Substitutions in a Nanobody Against a Lacimicrobium BLUF Domain-Containing Protein

The starting design is a 117-residue nanobody, modelled against strands, loops and a helical face of a BLUF domain-containing protein from Lacimicrobium. Every structure and binding outcome here comes from computation, not experiment.

Target: MTQQRLYQLIYISDATGPVTQTILDDIAIQAKIYNAGVQITGRLLATDKHFIQVLEGGKGEVEALMGKISEDKRHHNLRILSRGPVVGREFSQWSMGVKGYLDEQEQQDMIQILNMYGANHSYSEEQVEALYFLIQKA

Starting nanobody: QVQLAESGGGLVQPGGSLRLSCSASGGIFRFYRMGWYRQAPGKQRELVASIYGSISAITNYADSVKGRFTISRDNVEKRVYLEMNNLKPEDTAVYYCNADNDDDNYWGQGTQVTVSS

Predicted structure:
Amino acid sequence: MTQQRLYQLIYISDATGPVTQTILDDIAIQAKIYNAGVQITGRLLATDKHFIQVLEGGKGEVEALMGKISEDKRHHNLRILSRGPVVGREFSQWSMGVKGYLDEQEQQDMIQILNMYGANHSYSEEQVEALYFLIQKA
Amino acid sequence: QVQLAESGGGLVQPGGSLRLSCSASGGIFRFYRMGWYRQAPGKQRELVASIYGSISAITNYADSVKGRFTISRDNVEKRVYLEMNNLKPEDTAVYYCNADNDDDNYWGQGTQVTVSS
């Protein structure tokens, strides 16, 4: 109740080149340090073709981070699926929970689903809500 | 703008059950704490139950309804429900659906619940 207003944003983007575990490890290290410093929490999912991320935190801090993210050369074609004020955090256990779906056999169903979302040009409210639940459960 | 529509009210005998439903349109449903409030004639509107979140939803209940009422939500269908069991005459009121996110606060038109023999 005495905390700053919370803001949430979800985006999808296309990877510039194939996403590798090394790229994800670098992102996880950088995000852990930066996000903890500005009280941002969230989750990042990736396939070899797409990044899918939810961010939550103070509005100014989330917007500043999005500025950094939009200039990152490892991706392009950034599409914001939703953003706005929220009542509480739903990813509070992570400064950024990074999970890759790159090449493991057990992951093939999830890879297919996430790449289907990444291939879409526009999204219905129902699709955004289903993706949000998927991000939470992954 | 979020628009809310309640349904499921009616007349029921003491000890009976009703299920209220509220549909939402507009806005981003998951951003809102959803709630049920009630107002009996001559009384102030009071919180009955509220719910925020999706998988690990946080719920709150008025003491007078704990154990008898259950709130739930479906973020995909953009609906919130109030299961009311073991109804008592003092539960008689107009029940309002509410959506709140610190910036905006929206109300439905209300649905009458009457608990009487």
């Amino acid at each position: 109740m005495t905390q700053q207003r919370l803001y949430q944003l979800i985006y999808i983007s296309d990877a510039t080149g194939p996403v590798t575990q090394t790229i994800l490890d670098d992102i996880a290290i950088q995000a852990k340090i930066y996000n903890a410093g500005v009280q941002i929490t969230g989750r990042l999912l990736a396939t070899d073709k797409h990044f899918i991320q939810v961010l939550e935190g103070g509005k100014g801090e989330v917007e500043a981070l999005m500025g950094k993210i939009s200039e990152d050369k490892r991706h392009h074609n950034l599409r914001i699926l939703s953003r706005g004020p929220v009542v509480g955090r739903e990813f509070s256990q992570w400064s950024m929970g990074v999970k890759g779906y790159l090449d493991e056999q057990e992951q093939q169903d999830m890879i297919q689903i996430l790449n289907m979302y990444g291939a879409n040009h526009s999204y219905s409210e129902e699709q955004v809500e289903a993706l949000y639940f998927l991000i939470q459960k992954a | 703008q979020v628009q809310l529509a309640e349904s499921g009210g009616g007349l029921v005998q003491p000890g009976g059950s009703l299920r209220l439903s509220c549909s939402a349109s507009g806005g981003i449903f998951r951003f809102y704490r959803m709630g049920w409030y009630r107002q009996a004639p001559g009384k102030q509107r009071e919180l009955v139950a509220s719910i925020y979140g999706s998988i690990s939803a946080i719920t709150n209940y008025a003491d007078s309804v704990k154990g008898r009422f259950t709130i739930s939500r479906d973020n995909v269908e953009k609906r919130v429900y109030l299961e009311m069991n073991n109804l008592k005459p003092e539960d008689t009121a107009v029940y309002y659906c509410n959506a709140d996110n610190d910036d905006d606060n929206y109300w439905g038109q209300g649905t009458q619940v009457t608990v009487s023999s």

Numbering runs sequentially along each chain, without an antibody scheme. In the nanobody's CDR1, I28 and F31 rest on the target's strands, while R30 forms a salt bridge with target E129. In CDR2, Y52 lies against the target loop at V87 and G88, S54 hydrogen-bonds to target E90 and Q136, and I55 leans on the helix. At the edges, CDR3 residue D103 pairs with target R5, and framework residue K78 with target E125. This design is our first incumbent, the best so far, against which a mutant is judged.

1. Q: Does G26Q affect how the nanobody binds the target? A: It doesn't appear to in the prediction. Neither glycine nor glutamine makes a lasting target contact from this CDR1 position. Framework V76 gains packing against target E129, without evident benefit. The incumbent stays.

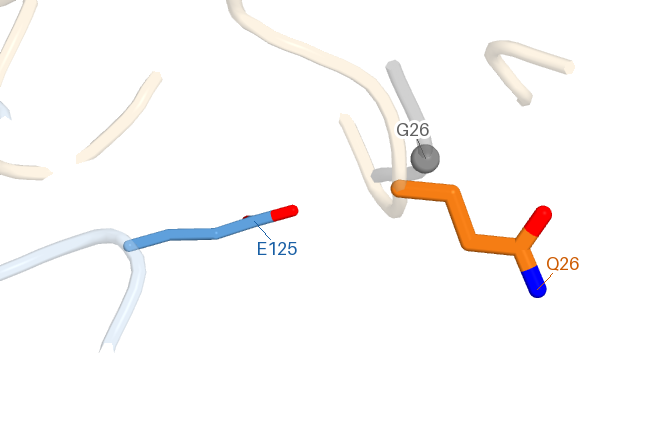
G26Q beside target E125, with the old side chain gray, the new one orange and target residues blue, as in all the close-ups. Dashes in these pictures mark polar contacts in a single prediction; some don't hold up in repeat predictions, and the text doesn't count them.

2. Q: How does the Y52F/S54R mutant bind compared with the incumbent? A: It is predicted to bind far more weakly, and it has no reliable pose. In CDR2, Y52 hydrogen-bonds to the backbone of target V87 and G88, and S54 to target E90 and Q136. Phenylalanine lacks the hydroxyl, and arginine may be too long for the serine's place. Either could be responsible, and neither is kept.

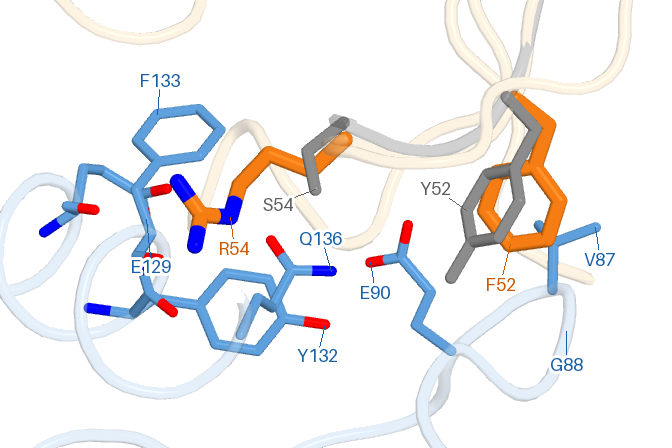
Y52F/S54R laid onto the incumbent's pose, near target V87, G88, E90 and Q136.

3. Q: Does I55V/N101E favour or disfavour binding? A: The modelling strongly disfavours it, and cannot place the mutant with confidence. In the incumbent, I55 packs against target Q136 and K137, while N101 in CDR3 only grazes target P85 and V87. Valine shortens a packing side chain, and glutamate brings charge beside nonpolar residues, but we cannot separate their effects. Both are dropped.

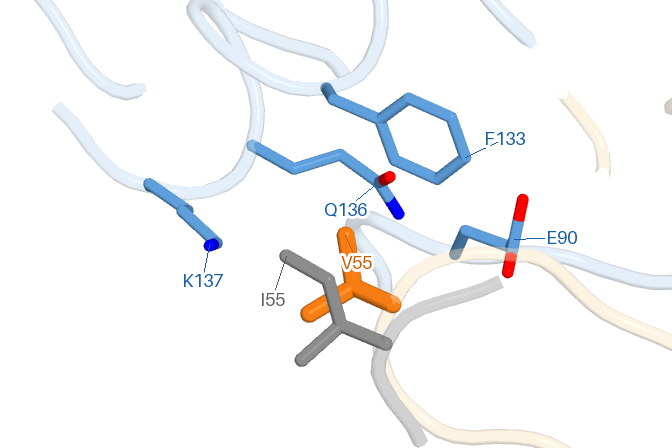
I55V laid onto the incumbent's pose, near target E90, F133, Q136 and K137.

4. Q: Is binding better after S54T, or not? A: Better, yes, as computed. Threonine keeps serine's hydrogen bonds to target E90 and Q136, and loses the packing on target F133. The contacts alone do not explain the gain, though the added methyl group may steady the loop. S54T enters the incumbent.

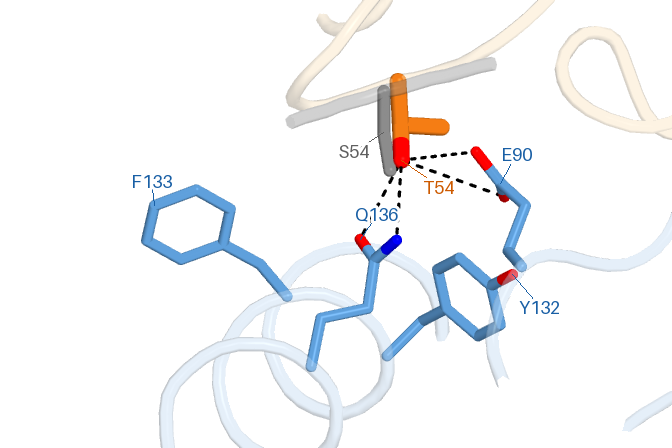
S54T among target E90, Y132, F133 and Q136.

5. Q: Is T54D likely to hurt the interaction? A: Yes, it is predicted to hurt badly, leaving no trustworthy pose. T54 hydrogen-bonds to target E90 and Q136. Aspartate replaces a hydroxyl that can donate a hydrogen bond with a carboxylate that cannot, and probably repels the target's E90 as well. Threonine stays.

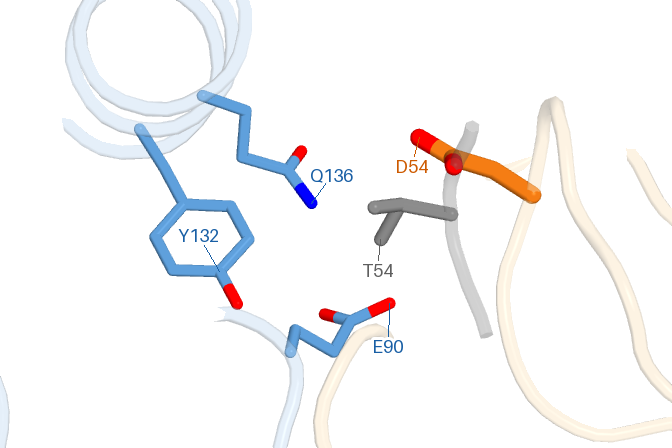
T54D laid onto the incumbent's pose, near target E90, Y132 and Q136.

6. Q: Is R30H predicted to strengthen or weaken binding? A: To strengthen it. Histidine gives up arginine's salt bridge with target E129 and hydrogen bond to target S82. It keeps the bond to target Q8 and the packing on E129 and Y132, and now hydrogen-bonds to E129 through both side chain and backbone.

Its CDR1 neighbours gain too: the backbones of G27 and F29 bond to target E125 and E129 respectively, and I28 packs on target V128. The shorter side chain seems to let the loop settle against the helix. R30H is carried forward.

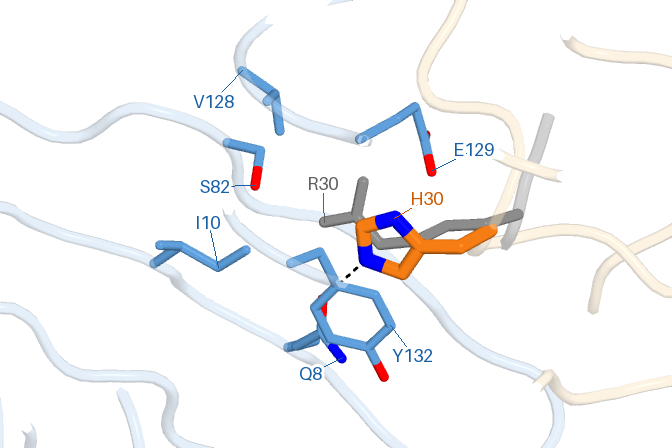
R30H among target Q8, S82, V128, E129 and Y132.

7. Q: Does G26Q/D102N affect binding? A: It seems to: predicted binding improves. Position 26 only brushes target E125, before and after. In CDR3, D102 scarcely reaches target R5 and V86, whereas N102 forms a backbone hydrogen bond to R5. The nanobody's I28 and V76 also gain packing on target E125 and E129 respectively.

G26Q alone was neutral earlier, which points toward D102N, but the background has changed and D102N is not tested alone. Both join the incumbent.

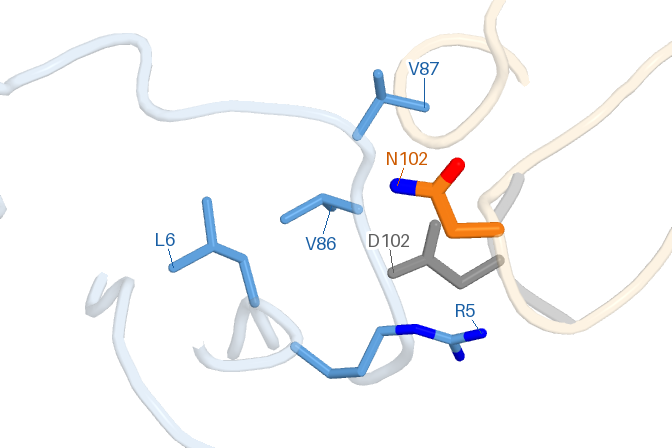
D102N near target R5, L6, V86 and V87.

8. Q: How does the Y52N mutant compare with the incumbent? A: Its computed binding is far weaker. Asparagine still touches target V87, but loses tyrosine's packing on G88 and both hydrogen bonds to the target backbone. The nanobody's T54 also loses its bonds to target E90 and Q136, and I55 takes over the backbone bond to E90. Tyrosine's reach apparently holds CDR2 in register, and it is retained.

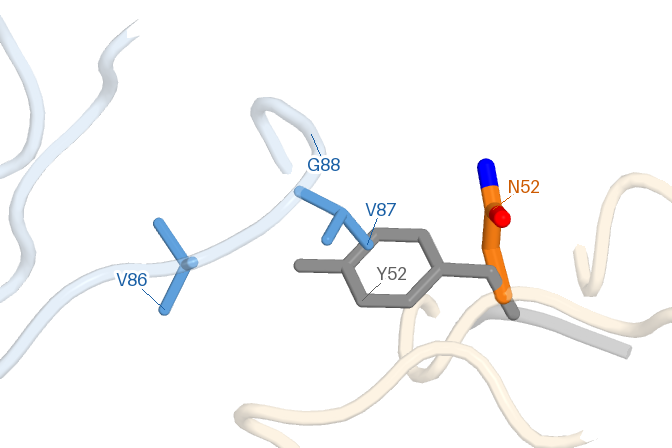
Y52N beside target V86, V87 and G88.

9. Q: Does T54S/A57P favour or disfavour binding? A: It is predicted to do neither. Serine keeps the bonds to target E90 and Q136 but lacks the packing on target Y132 that threonine shows in this incumbent. Position 57 in CDR2 stays clear of the target as alanine or proline. Threonine's earlier advantage may depend on context, or proline may offset its loss. The incumbent is unchanged.

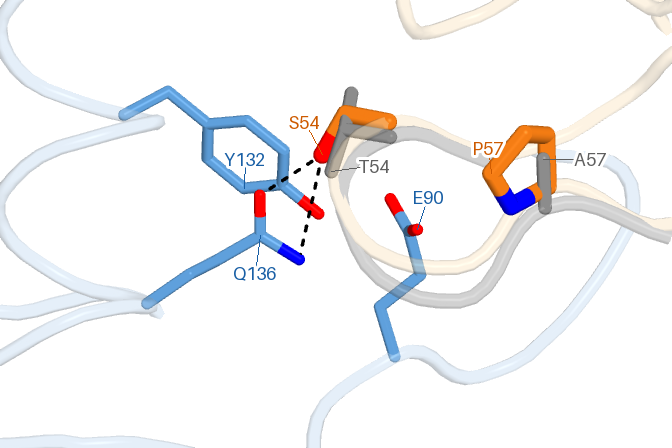
T54S/A57P, with target E90, Y132 and Q136.

10. Q: Is binding better after I55W, or not? A: No, it is modelled as worse. Isoleucine packs against target F133, Q136 and K137, while tryptophan keeps F133 and K137 but loses Q136. The broad, rigid ring probably fits this helical surface less well than a compact branched chain. I55 stays.

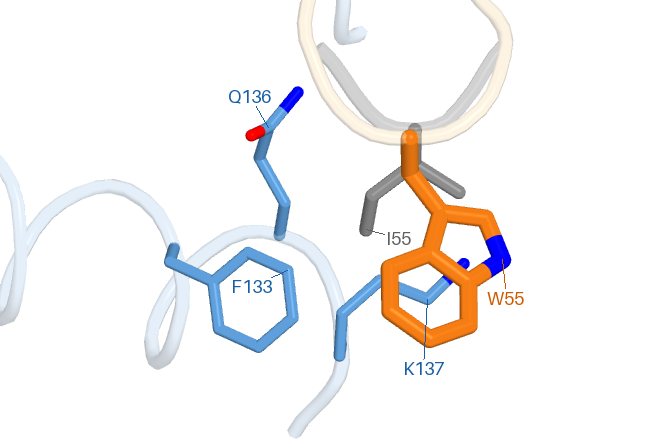
I55W against target F133, Q136 and K137.

11. Q: Is T54F likely to harm the interaction? A: Yes, the predicted harm is large. Phenylalanine retains the backbone bond to target E90 and packing on Y132, but merely presses against Q136, where threonine made a hydrogen bond. The nanobody's I28 and V76 lose their packing on target E125 and E129, suggesting that the bulk shifts the binder along the helix. T54F is discarded.

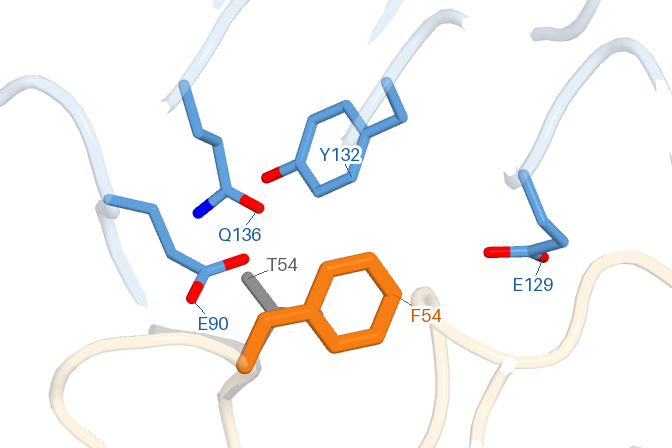
T54F among target E90, E129, Y132 and Q136.

12. Q: Is F31Y predicted to strengthen or weaken binding? A: Neither; it stays about the same. In CDR1, either ring packs on target Q8, R83, G84 and V86. Tyrosine trades packing on target S82 for hydrogen bonds to S82 and the R83 backbone, and framework K78 gains a salt bridge with target E126. The new bonds may only repay the cost of taking polar groups out of water. F31 remains.

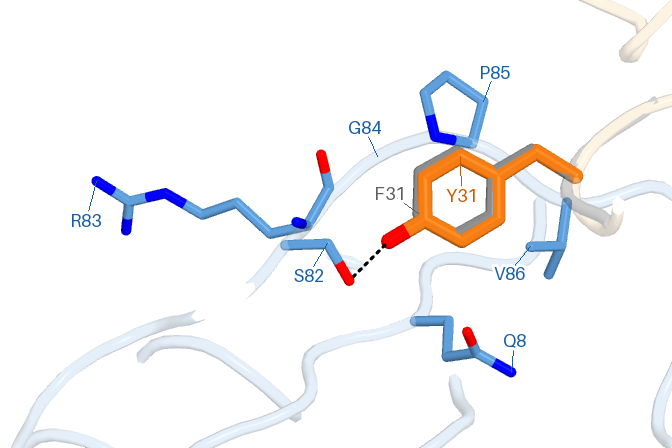
F31Y against target Q8, S82, R83, G84 and V86.

13. Q: Does F29Y affect binding? A: It seems to: predicted binding weakens sharply, and no dependable pose emerges. F29 contacts the target only through its backbone bond to E129, so the contacts do not explain this. Perhaps its ring supports CDR1 from a position with no room for a hydroxyl. Phenylalanine is kept.

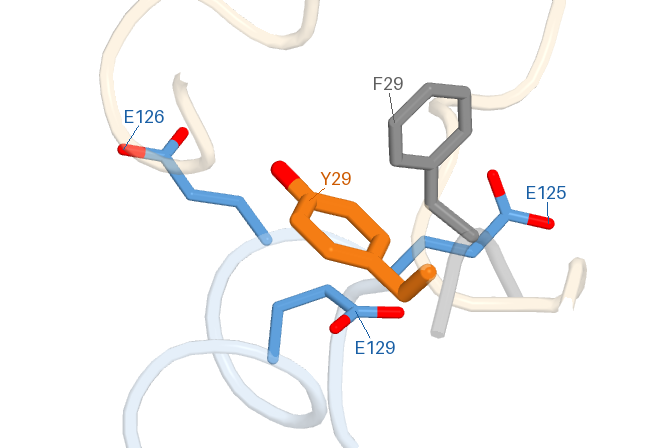
F29Y laid onto the incumbent's pose, near target E125, E126 and E129.

14. Q: How does the I28F/H30R mutant compare with the incumbent? A: It is expected to bind more weakly. F28 packs on target S82, V128 and E125, just as isoleucine does. Arginine restores the salt bridge with target E129, but the backbone bonds to E129 from nanobody positions 29 and 30 disappear, and F31 loses its packing on target Q8 and S82. This fits the earlier preference for histidine, although I28F may contribute. Neither is adopted.

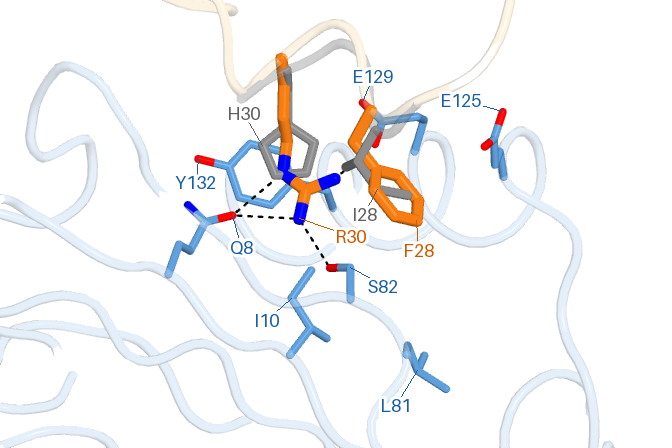
I28F/H30R near target Q8, S82, E125, E129 and Y132.

15. Q: Does Y52P/N102S favour or disfavour binding? A: The prediction heavily disfavours it. Proline makes none of tyrosine's contacts with target V87 and G88, and S102 touches target R5 without asparagine's backbone bond. The nanobody's T54 loses its bonds to target E90 and Q136, and I55 leaves target K137. The resemblance to Y52N implicates position 52, though N102S may share the blame. The incumbent stands.

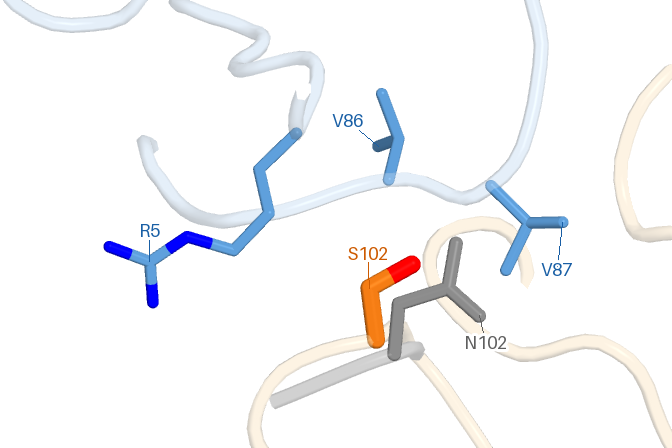
N102S near target R5, V86 and V87.

The best design overall is the seventh mutant, carrying G26Q/R30H/S54T/D102N. Its modelled interface is confident, and its predicted binding is far better than the starting design's.

Final nanobody: QVQLAESGGGLVQPGGSLRLSCSASQGIFHFYRMGWYRQAPGKQRELVASIYGTISAITNYADSVKGRFTISRDNVEKRVYLEMNNLKPEDTAVYYCNADNNDDNYWGQGTQVTVSS

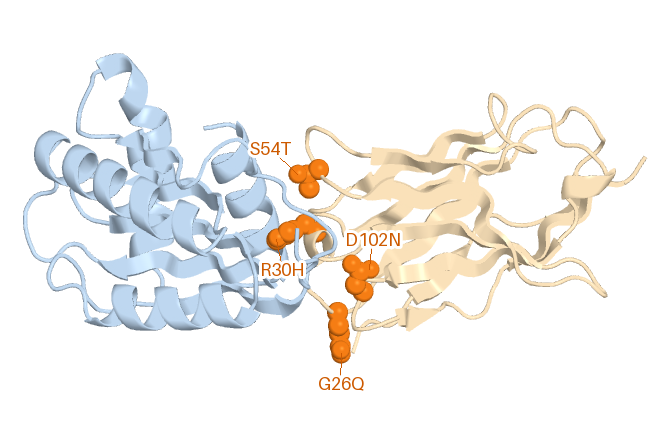
The final complex, with the target pale blue, the nanobody pale orange and the side chains that differ from the start as orange spheres.

What does this target want from a binder? The predictions favor a CDR1 whose backbone bonds to target E125 and E129, with histidine at 30, phenylalanine at 29, and phenylalanine or tyrosine at 31 over the strands. In CDR2 they favor tyrosine at 52 for the target's V87 and G88, a small hydroxyl side chain at 54 for its E90 and Q136, and isoleucine at 55 against the helix. At the edges, the best model has N102 and D103 meeting target R5, and K78 meeting target E125.

The predictions argue against replacing the binder's Y52, placing an acid or bulk at 54, putting tryptophan at 55, or adding a hydroxyl at 29. They also caution against choosing arginine at 30 for its salt bridge, since a closely seated loop appears to matter more.